Reading a designed minibinder against a Tat signal protein, one edit at a time

The target is the twin-arginine translocation pathway signal protein from Acidovorax, possibly only one domain of it. The Tat pathway is known for exporting proteins that are already folded. The sequence used was: MLVASAGGAAAIGWGVSRLTAGQHPPPWHSLEQALEGMRQLQAHSQVQPSSAAARWSWSQTLEHCAQSIEYSLQGYPQLYSPLFQHTAGAAAFAVFRARGYMQHDINEPIPSAAPLPAPAQDPASALQRLEAAVQAFLLHSGPLRPHFAYGALERRDYEQAHAMHLAEHALAFTSA

The binder is an 80-residue helical minibinder, and the first template was: QYKWFFNLVKQEDDKEAARALLEGFILHVKLFIKRKGSASKELMKALKNLEKLVKEGAPKKEVLKALKKLIKAIKKDENN

Predicted structure:
């Protein structure tokens, strides 16, 4: 029997996907770097989803990213419970921060977020919104509001969280 | 909310990262129980089972099933 037991196949499943799977998000660690990456992607004509699973258009993706940053300044409309933030949220962010990228369901909406605008053929206004949000974050000197999943984050960690978030969404639209 | 975390673990392809997610979660749940001062038998059993499976390097499907049971037990205790 060349095909191993169920245990052997399951152990390979944890590791094999990484060896045969696709790319990881760019290792952006600052919002200035992440914004420049999004600008470069938009400068190429006809930005398209790289995966049929992606539900948002490029313009909606930019709006979603901007919205996330705006909420870090203004307050998220709905937070996950403190128990979640201190258990699952803390564990997740620790892993993402240590390796420099996140991996989540790119179609997962921010809880109770305002609706995204309809898809736009010209995403210029969506990018302008993202630019404004990034600028506001970088110039902000007051307290930051808790992240819906991670809870309270200091400014450096929050910037990294935003940069990783933009990077993961950018991966959904990058081509080889 | 916990579906978010469950899916994170399910989608993670790096064995070390998946183990770190689960070990971090287990640690923080233990800290919560310590601060609360009590936990149901169901919560304690589910926590011990997940921890055992993670330490043994059990198959992903078994680990996810145990994680789901732990999440369910946490929700029950939170409503206590």
């Amino acid at each position: 029997m060349l095909v191993a037991s169920a245990g052997g196949a399951a152990a390979i499943g944890w590791g094999v996907s990484r060896l045969t799977a696709g790319q990881h998000p760019p290792p952006w660690h600052s919002l200035e770097q992440a914004l420049e990456g999004m600008r470069q992607l938009q400068a190429h004509s006809q930005v398209q989803p790289s995966s049929a699973a992606a539900r948002w258009s490029w313009s909606q993706t930019l709006e979603h990213c901007a919205q996330s940053i705006e909420y870090s300044l203004q307050g998220y409309p709905q937070l996950y419970s403190p128990l979640f933030q201190h258990t699952a949220g803390a564990a997740a962010f620790a892993v993402f921060r240590a390796r420099g990228y996140m991996q989540h369901d790119i179609n997962e909406p921010i809880p109770s977020a305002a609706p995204l605008p309809a898809p736009a053929q010209d995403p210029a206004s969506a990018l302008q919104r993202l630019e404004a949000a990034v600028q506001a974050f970088l110039l902000h000197s007051g307290p930051l509001r808790p992240h819906f999943a991670y809870g309270a984050l200091e400014r450096r960690d929050y910037e990294q969280a935003h940069a990783m978030h933009l990077a993961e969404h950018a991966l959904a639209f990058t081509s080889a | 909310q916990y579906k978010w975390f469950f899916n994170l673990v399910k989608q993670e392809d790096d064995k070390e990262a998946a183990r770190a997610l689960l070990e971090g979660f287990i640690l923080h749940v233990k800290l919560f129980i310590k601060r609360k001062g009590s936990a149901s038998k169901e919560l304690m059993k589910a926590l011990k089972n997940l921890e055992k499976l993670v330490k043994e390097g059990a198959p992903k499907k078994e680990v996810l099933k145990a994680l789901k049971k732990l999440i369910k037990a946490i929700k029950k205790d939170e409503n206590n």

The site on the target is mostly a greasy helical surface, with L83, F84, T87, A88, A91, A92, V95 and F96 along it and R99 at its end. Loops frame it: one carries W14, another Y80 and S81, another Q103, H104 and D105, and another F148, A149 and Y150. R18, R99, E108 and E168 add charge around the edges. In the starting model, the binder's helix 1 covered this surface with W4, F5 and L8, its helix 2 added L21, F25, H28 and F32, and K60 and V63 on helix 4 sat against the target's W14. Everything here is computed: the structures come from a prediction model, and the outcomes come from that model's view of the interface, not from a binding experiment.

The first variant carried two edits in the loop between helices 1 and 2: E to K at position 12 and D to E at position 14. It was predicted to destabilize the complex badly, so the template stayed as it was. In the template, the binder's E12 formed a salt bridge with the target's R99, and D14 formed one with R18. Afterwards K12 had only a hydrogen bond to Q103, while E14 had switched to R99, leaving R18 without its partner. The whole pose shifted too. A likely reason is charge, since a lysine at position 12 puts a positive group near the positive R99, but the two edits were never separated.

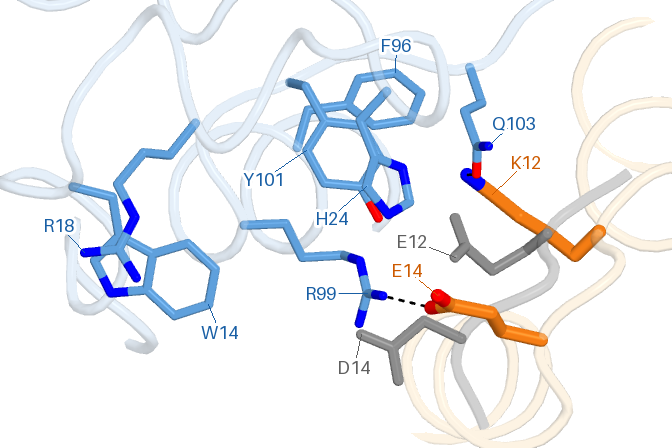
Close-up of E12K and D14E, with the old side chains in gray, the new ones in orange and the target's residues in blue, including R18, R99 and Q103. These views use one predicted model apiece and draw its polar contacts as dashes; only those that persist from model to model count as bonds in the text.

The next variant had one edit, P to R at position 59, in the loop just before helix 4. It was predicted to be harmless, neither ahead nor behind, and was not carried forward. P59 had only grazed the target's A10 and W14, and R59 made no lasting contact at all. With so little at stake in either version, a flat result is what one would expect.

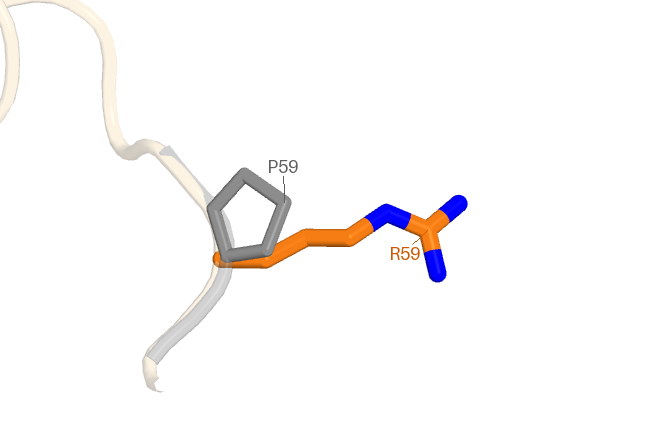
Close-up of P59R, with the old binder laid onto the new pose and no target residue close enough to be drawn.

Another pair followed: L to P at position 8, in the middle of helix 1, and A to G at position 20, on helix 2. This variant was predicted to bind far worse, and the template was kept. L8 had been packed against the target's F96 and H104, whereas P8 touched Q103 instead. Position 20 sat only loosely near V95 before and after. The pose moved, and contacts elsewhere went with it, including that of K15 with W14. Proline is a poor fit inside a helix, and glycine also loosens one, so either edit could have contributed; the pair doesn't say how much each did.

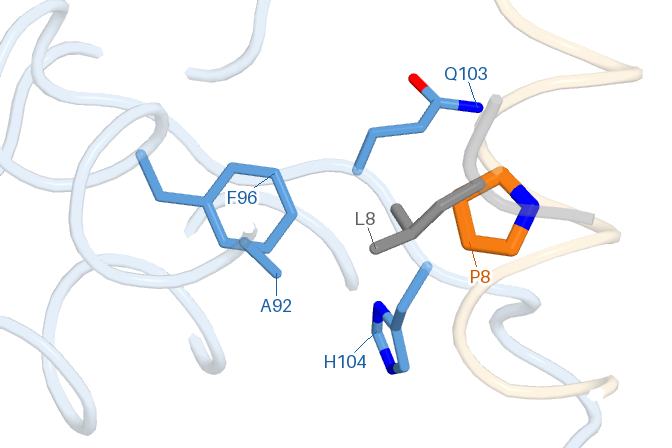
Close-up of L8P, with the target's A92, F96, Q103 and H104.

Then came A to Y at position 17, near the start of helix 2. The prediction put it level with the template, which did not change. A17 had brushed the target's V95 and R99, and the larger Y17 packed on R99. Elsewhere, W4 lost its contact with E108 while L8 picked up A92. More contact at one position evidently did not amount to a better predicted interface overall.

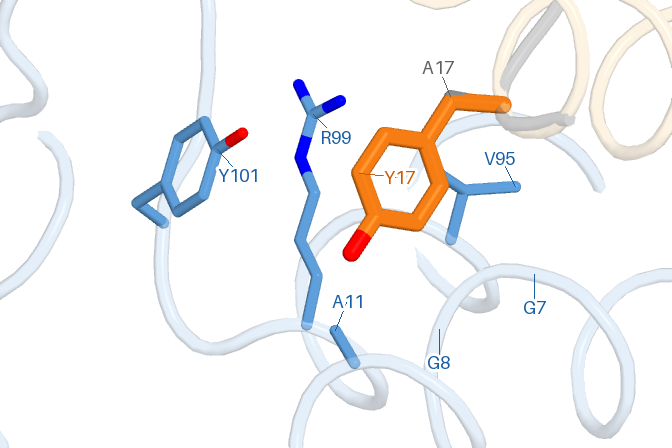
Close-up of A17Y, with the old binder laid onto the new pose and the target's V95, R99 and Y101 among the residues drawn.

Position 59 came up again, this time as P to D, together with K to Y at position 69 on helix 4. The pair was predicted to be harmless, and neither edit was kept. D59 lost the faint contact with A10 and W14, just as R59 had, and position 69 had no steady target contact with either residue. Between them, the arginine and aspartate variants suggest that charge of either sign matters little at position 59.

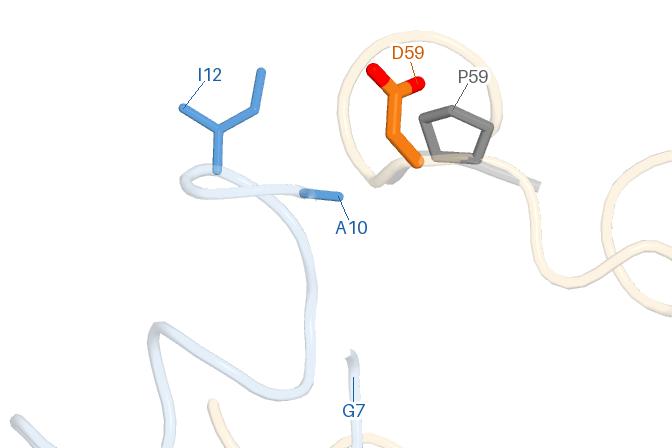
Close-up of P59D, with the target's G7, A10 and I12.

The next two edits were Y to E at position 2, at the start of helix 1, and K to L at position 15, at the start of helix 2. Together they made no real difference to predicted binding, so the template stood. Y2 had packed on the target's F84, and E2 gave that up. K15 had lain against W14, and L15 did the same. A lysine's long carbon chain and a leucine can both rest on a tryptophan, which may be why position 15 accepted the swap.

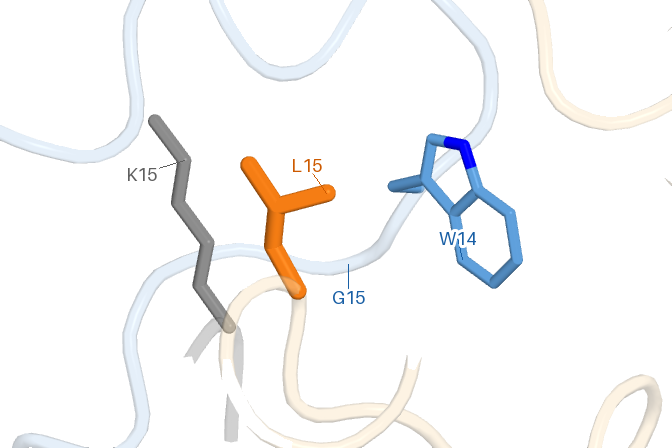
Close-up of K15L, with the target's W14 and G15.

Position 8 returned with a much gentler edit, L to I. This variant came out ahead in the prediction by a plain margin, and I8 was carried forward into the template. The new side chain packed on the same two target residues as the old one, F96 and H104. Nearby, F5 gained contact with A92, while Q11 lost its backbone hydrogen bond to Q103. Leucine and isoleucine are equally greasy and differ in shape, so a slightly better fit is a reasonable guess, but the contact list alone does not explain the gain.

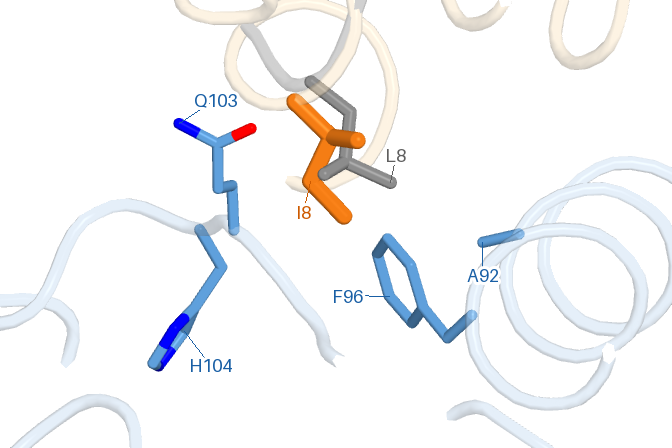
Close-up of L8I, with the target's A92, F96, Q103 and H104.

With I8 in place, the next variant edited the binder's first two residues: Q to N at position 1 and Y to E at position 2. It was predicted to be harmless and was not adopted. Q1 had packed on Y80 and F84 and formed hydrogen bonds to S81 and its backbone. N1 kept only Y80, by packing and by a hydrogen bond from its own backbone. E2 merely grazed F84. Some contacts returned elsewhere, such as the Q11 backbone hydrogen bond to Q103, and these may have offset the losses.

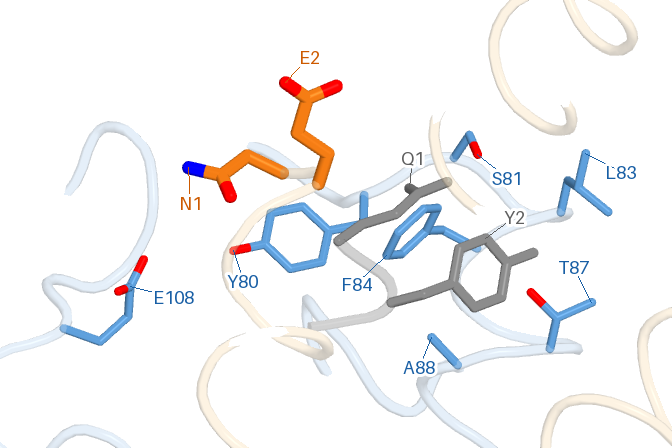
Close-up of Q1N and Y2E, with the target's Y80, S81, F84 and E108 among the residues drawn.

On helix 2, H to F at position 28 was tried alone. It was predicted neither to strengthen nor to weaken binding, and the template kept its histidine. H28 had packed on the target's H86, T87, A90 and A91, and F28 held all of these but H86. Both side chains are flat aromatic rings, which fits how little changed.

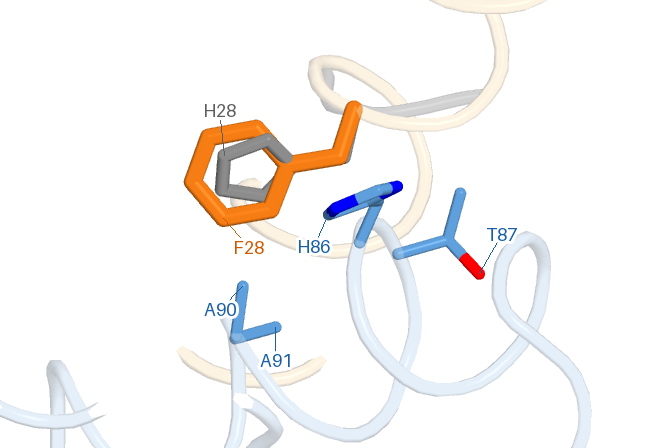
Close-up of H28F, with the target's H86, T87, A90 and A91.

The following variant combined Q to M at position 1 with A to I at position 20. It was predicted to bind better, again by a plain margin, and both edits joined I8 in the template. M1 kept the packing on Y80 and F84 but gave up the hydrogen bonds to S81. I20 packed firmly on V95, which A20 had barely reached. Away from the edits, N7 gained a hydrogen bond to D105, while W4 lost E108 and Y2 lost F84. Greasy side chains suit this greasy surface, which may be the reason, but the credit belongs to the pair, not to either edit alone.

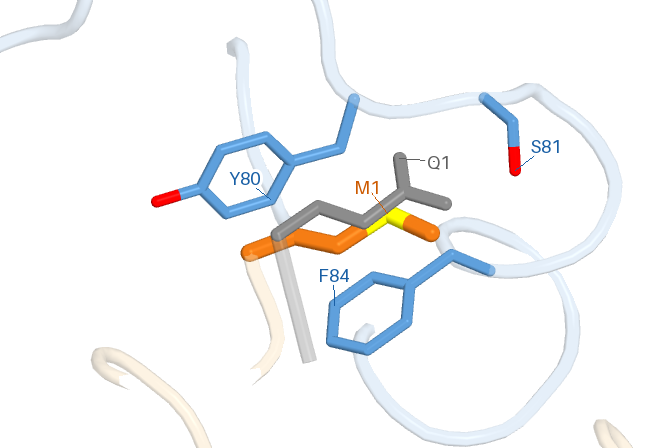
Close-up of Q1M, with the target's Y80, S81 and F84.

Position 12 was edited again, E to Y, along with F to K at position 25 on helix 2. This variant was predicted to be severely harmful, and the template was retained. E12 had held its salt bridge with R99, and F25 had packed on A88. With both replaced, the model could no longer settle on how the two proteins dock, so there are no new contacts worth reading. Losing a negative charge beside R99 and placing a positive one on a greasy patch are both plausible causes, and nothing here separates them.

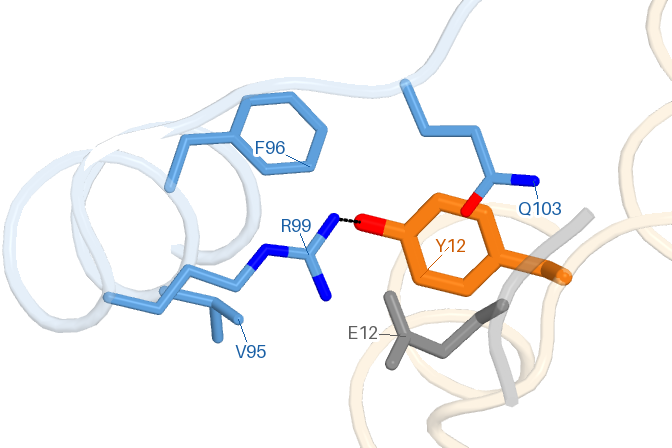
Close-up of E12Y, with the target's V95, F96, R99 and Q103.

Next came L to F at position 31 on helix 2 and K to D at position 60, where helix 4 begins. The variant matched the template in the prediction and replaced nothing. F31 kept L31's packing on L83 and added T87. K60 had packed on G13 and W14; D60 still packed on W14 and formed a hydrogen bond to its backbone. K15 and the backbone of A58 lost their contacts with W14, while D13 gained a hydrogen bond to H24. The gains and losses may simply have cancelled.

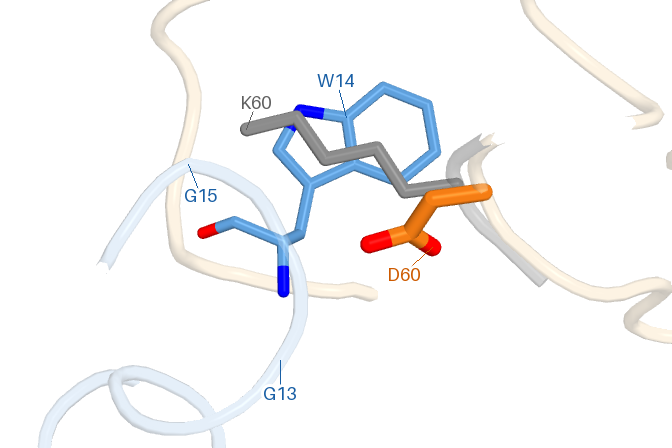
Close-up of K60D, with the target's G13, W14 and G15.

Position 28 was then edited from H to Q. This too was predicted to be harmless, and H28 remained. In the current template H28 packed on L83, F84 and T87. Q28 packed on the same three and added a hydrogen bond to T87. That extra bond brought no predicted gain, perhaps because a polar side chain was already accommodated there.

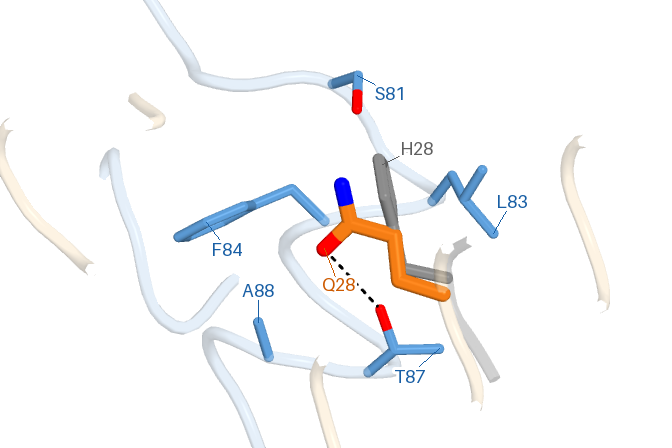
Close-up of H28Q, with the target's L83, F84, T87 and A88 among the residues drawn.

At position 20, the newly adopted isoleucine was changed to leucine. The result was a tie in the prediction, and I20 stayed. Both side chains packed on V95, and they are alike in size and greasiness, so the even result is easy to accept.

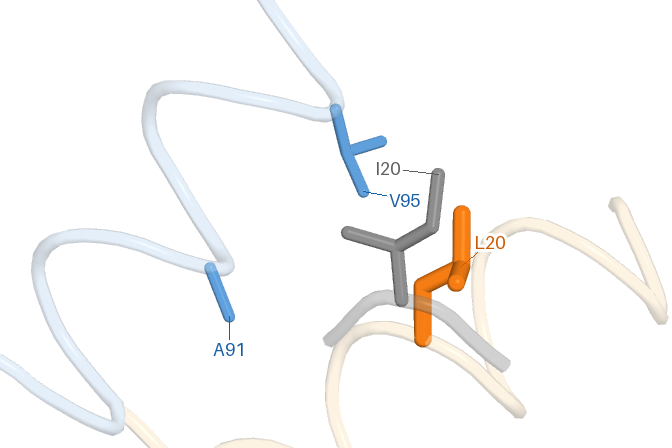
Close-up of I20L, with the target's A91 and V95.

The last variant was A to V at position 58, in the loop before helix 4. It was predicted to leave binding about where it was, and the template was unchanged. The backbone of A58 had made a hydrogen bond to W14, and V58 only grazed that residue. The loss of this one bond seems to have cost little, perhaps because other binder residues still held W14.

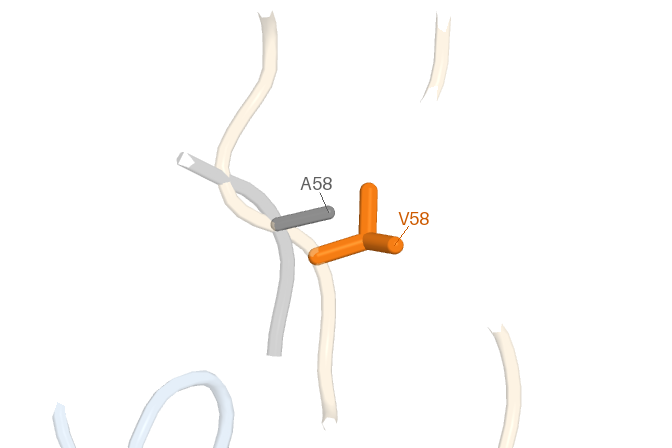
Close-up of A58V, with no target residue close enough to be drawn.

The best design overall was therefore the template carrying Q1M, L8I and A20I, predicted to bind far better than the starting design, with a confidently modelled interface: MYKWFFNIVKQEDDKEAARILLEGFILHVKLFIKRKGSASKELMKALKNLEKLVKEGAPKKEVLKALKKLIKAIKKDENN

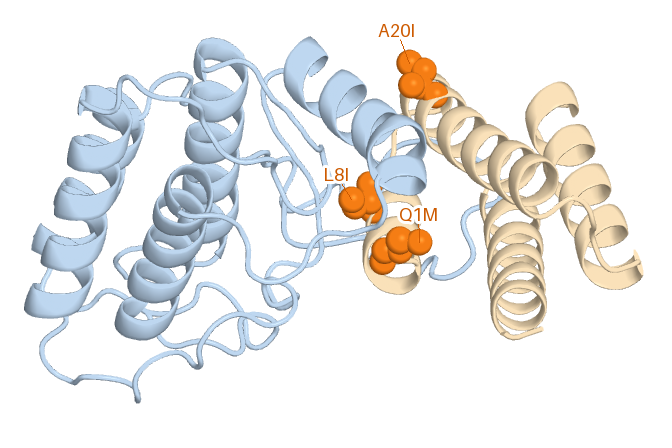
The whole final complex, with the target in pale blue, the binder in pale orange and the side chains that differ from the start as orange spheres.

What the predictions favor for this target is a greasy helical face with a well-placed acid at its edge. W4, F5, I8, L21 and F25 lie along the target's helical surface from F84 to F96, and W4 also reaches F148, A149 and Y150. Position 8 wants a greasy side chain that suits a helix: isoleucine was favored over leucine, and proline, tried alongside A20G, went with a large loss. Position 20 accepts isoleucine or leucine against V95. Methionine at position 1 was favored only in company with I20, so its own share is unknown. E12 is worth keeping opposite R99, since both variants that replaced it fell far behind, though each carried a second edit. A lysine at position 25 is best avoided for the same reason, and with the same doubt. W14 needs something to lie against it, and K15, A18, K60 and V63 do that in the final model; leucine at 15 and aspartate at 60 were tolerated, each beside another edit. Positions 28 and 59 look forgiving, so they offer room to adjust other properties. W4, L21 and V63 were never edited, so their importance is inferred from contacts alone.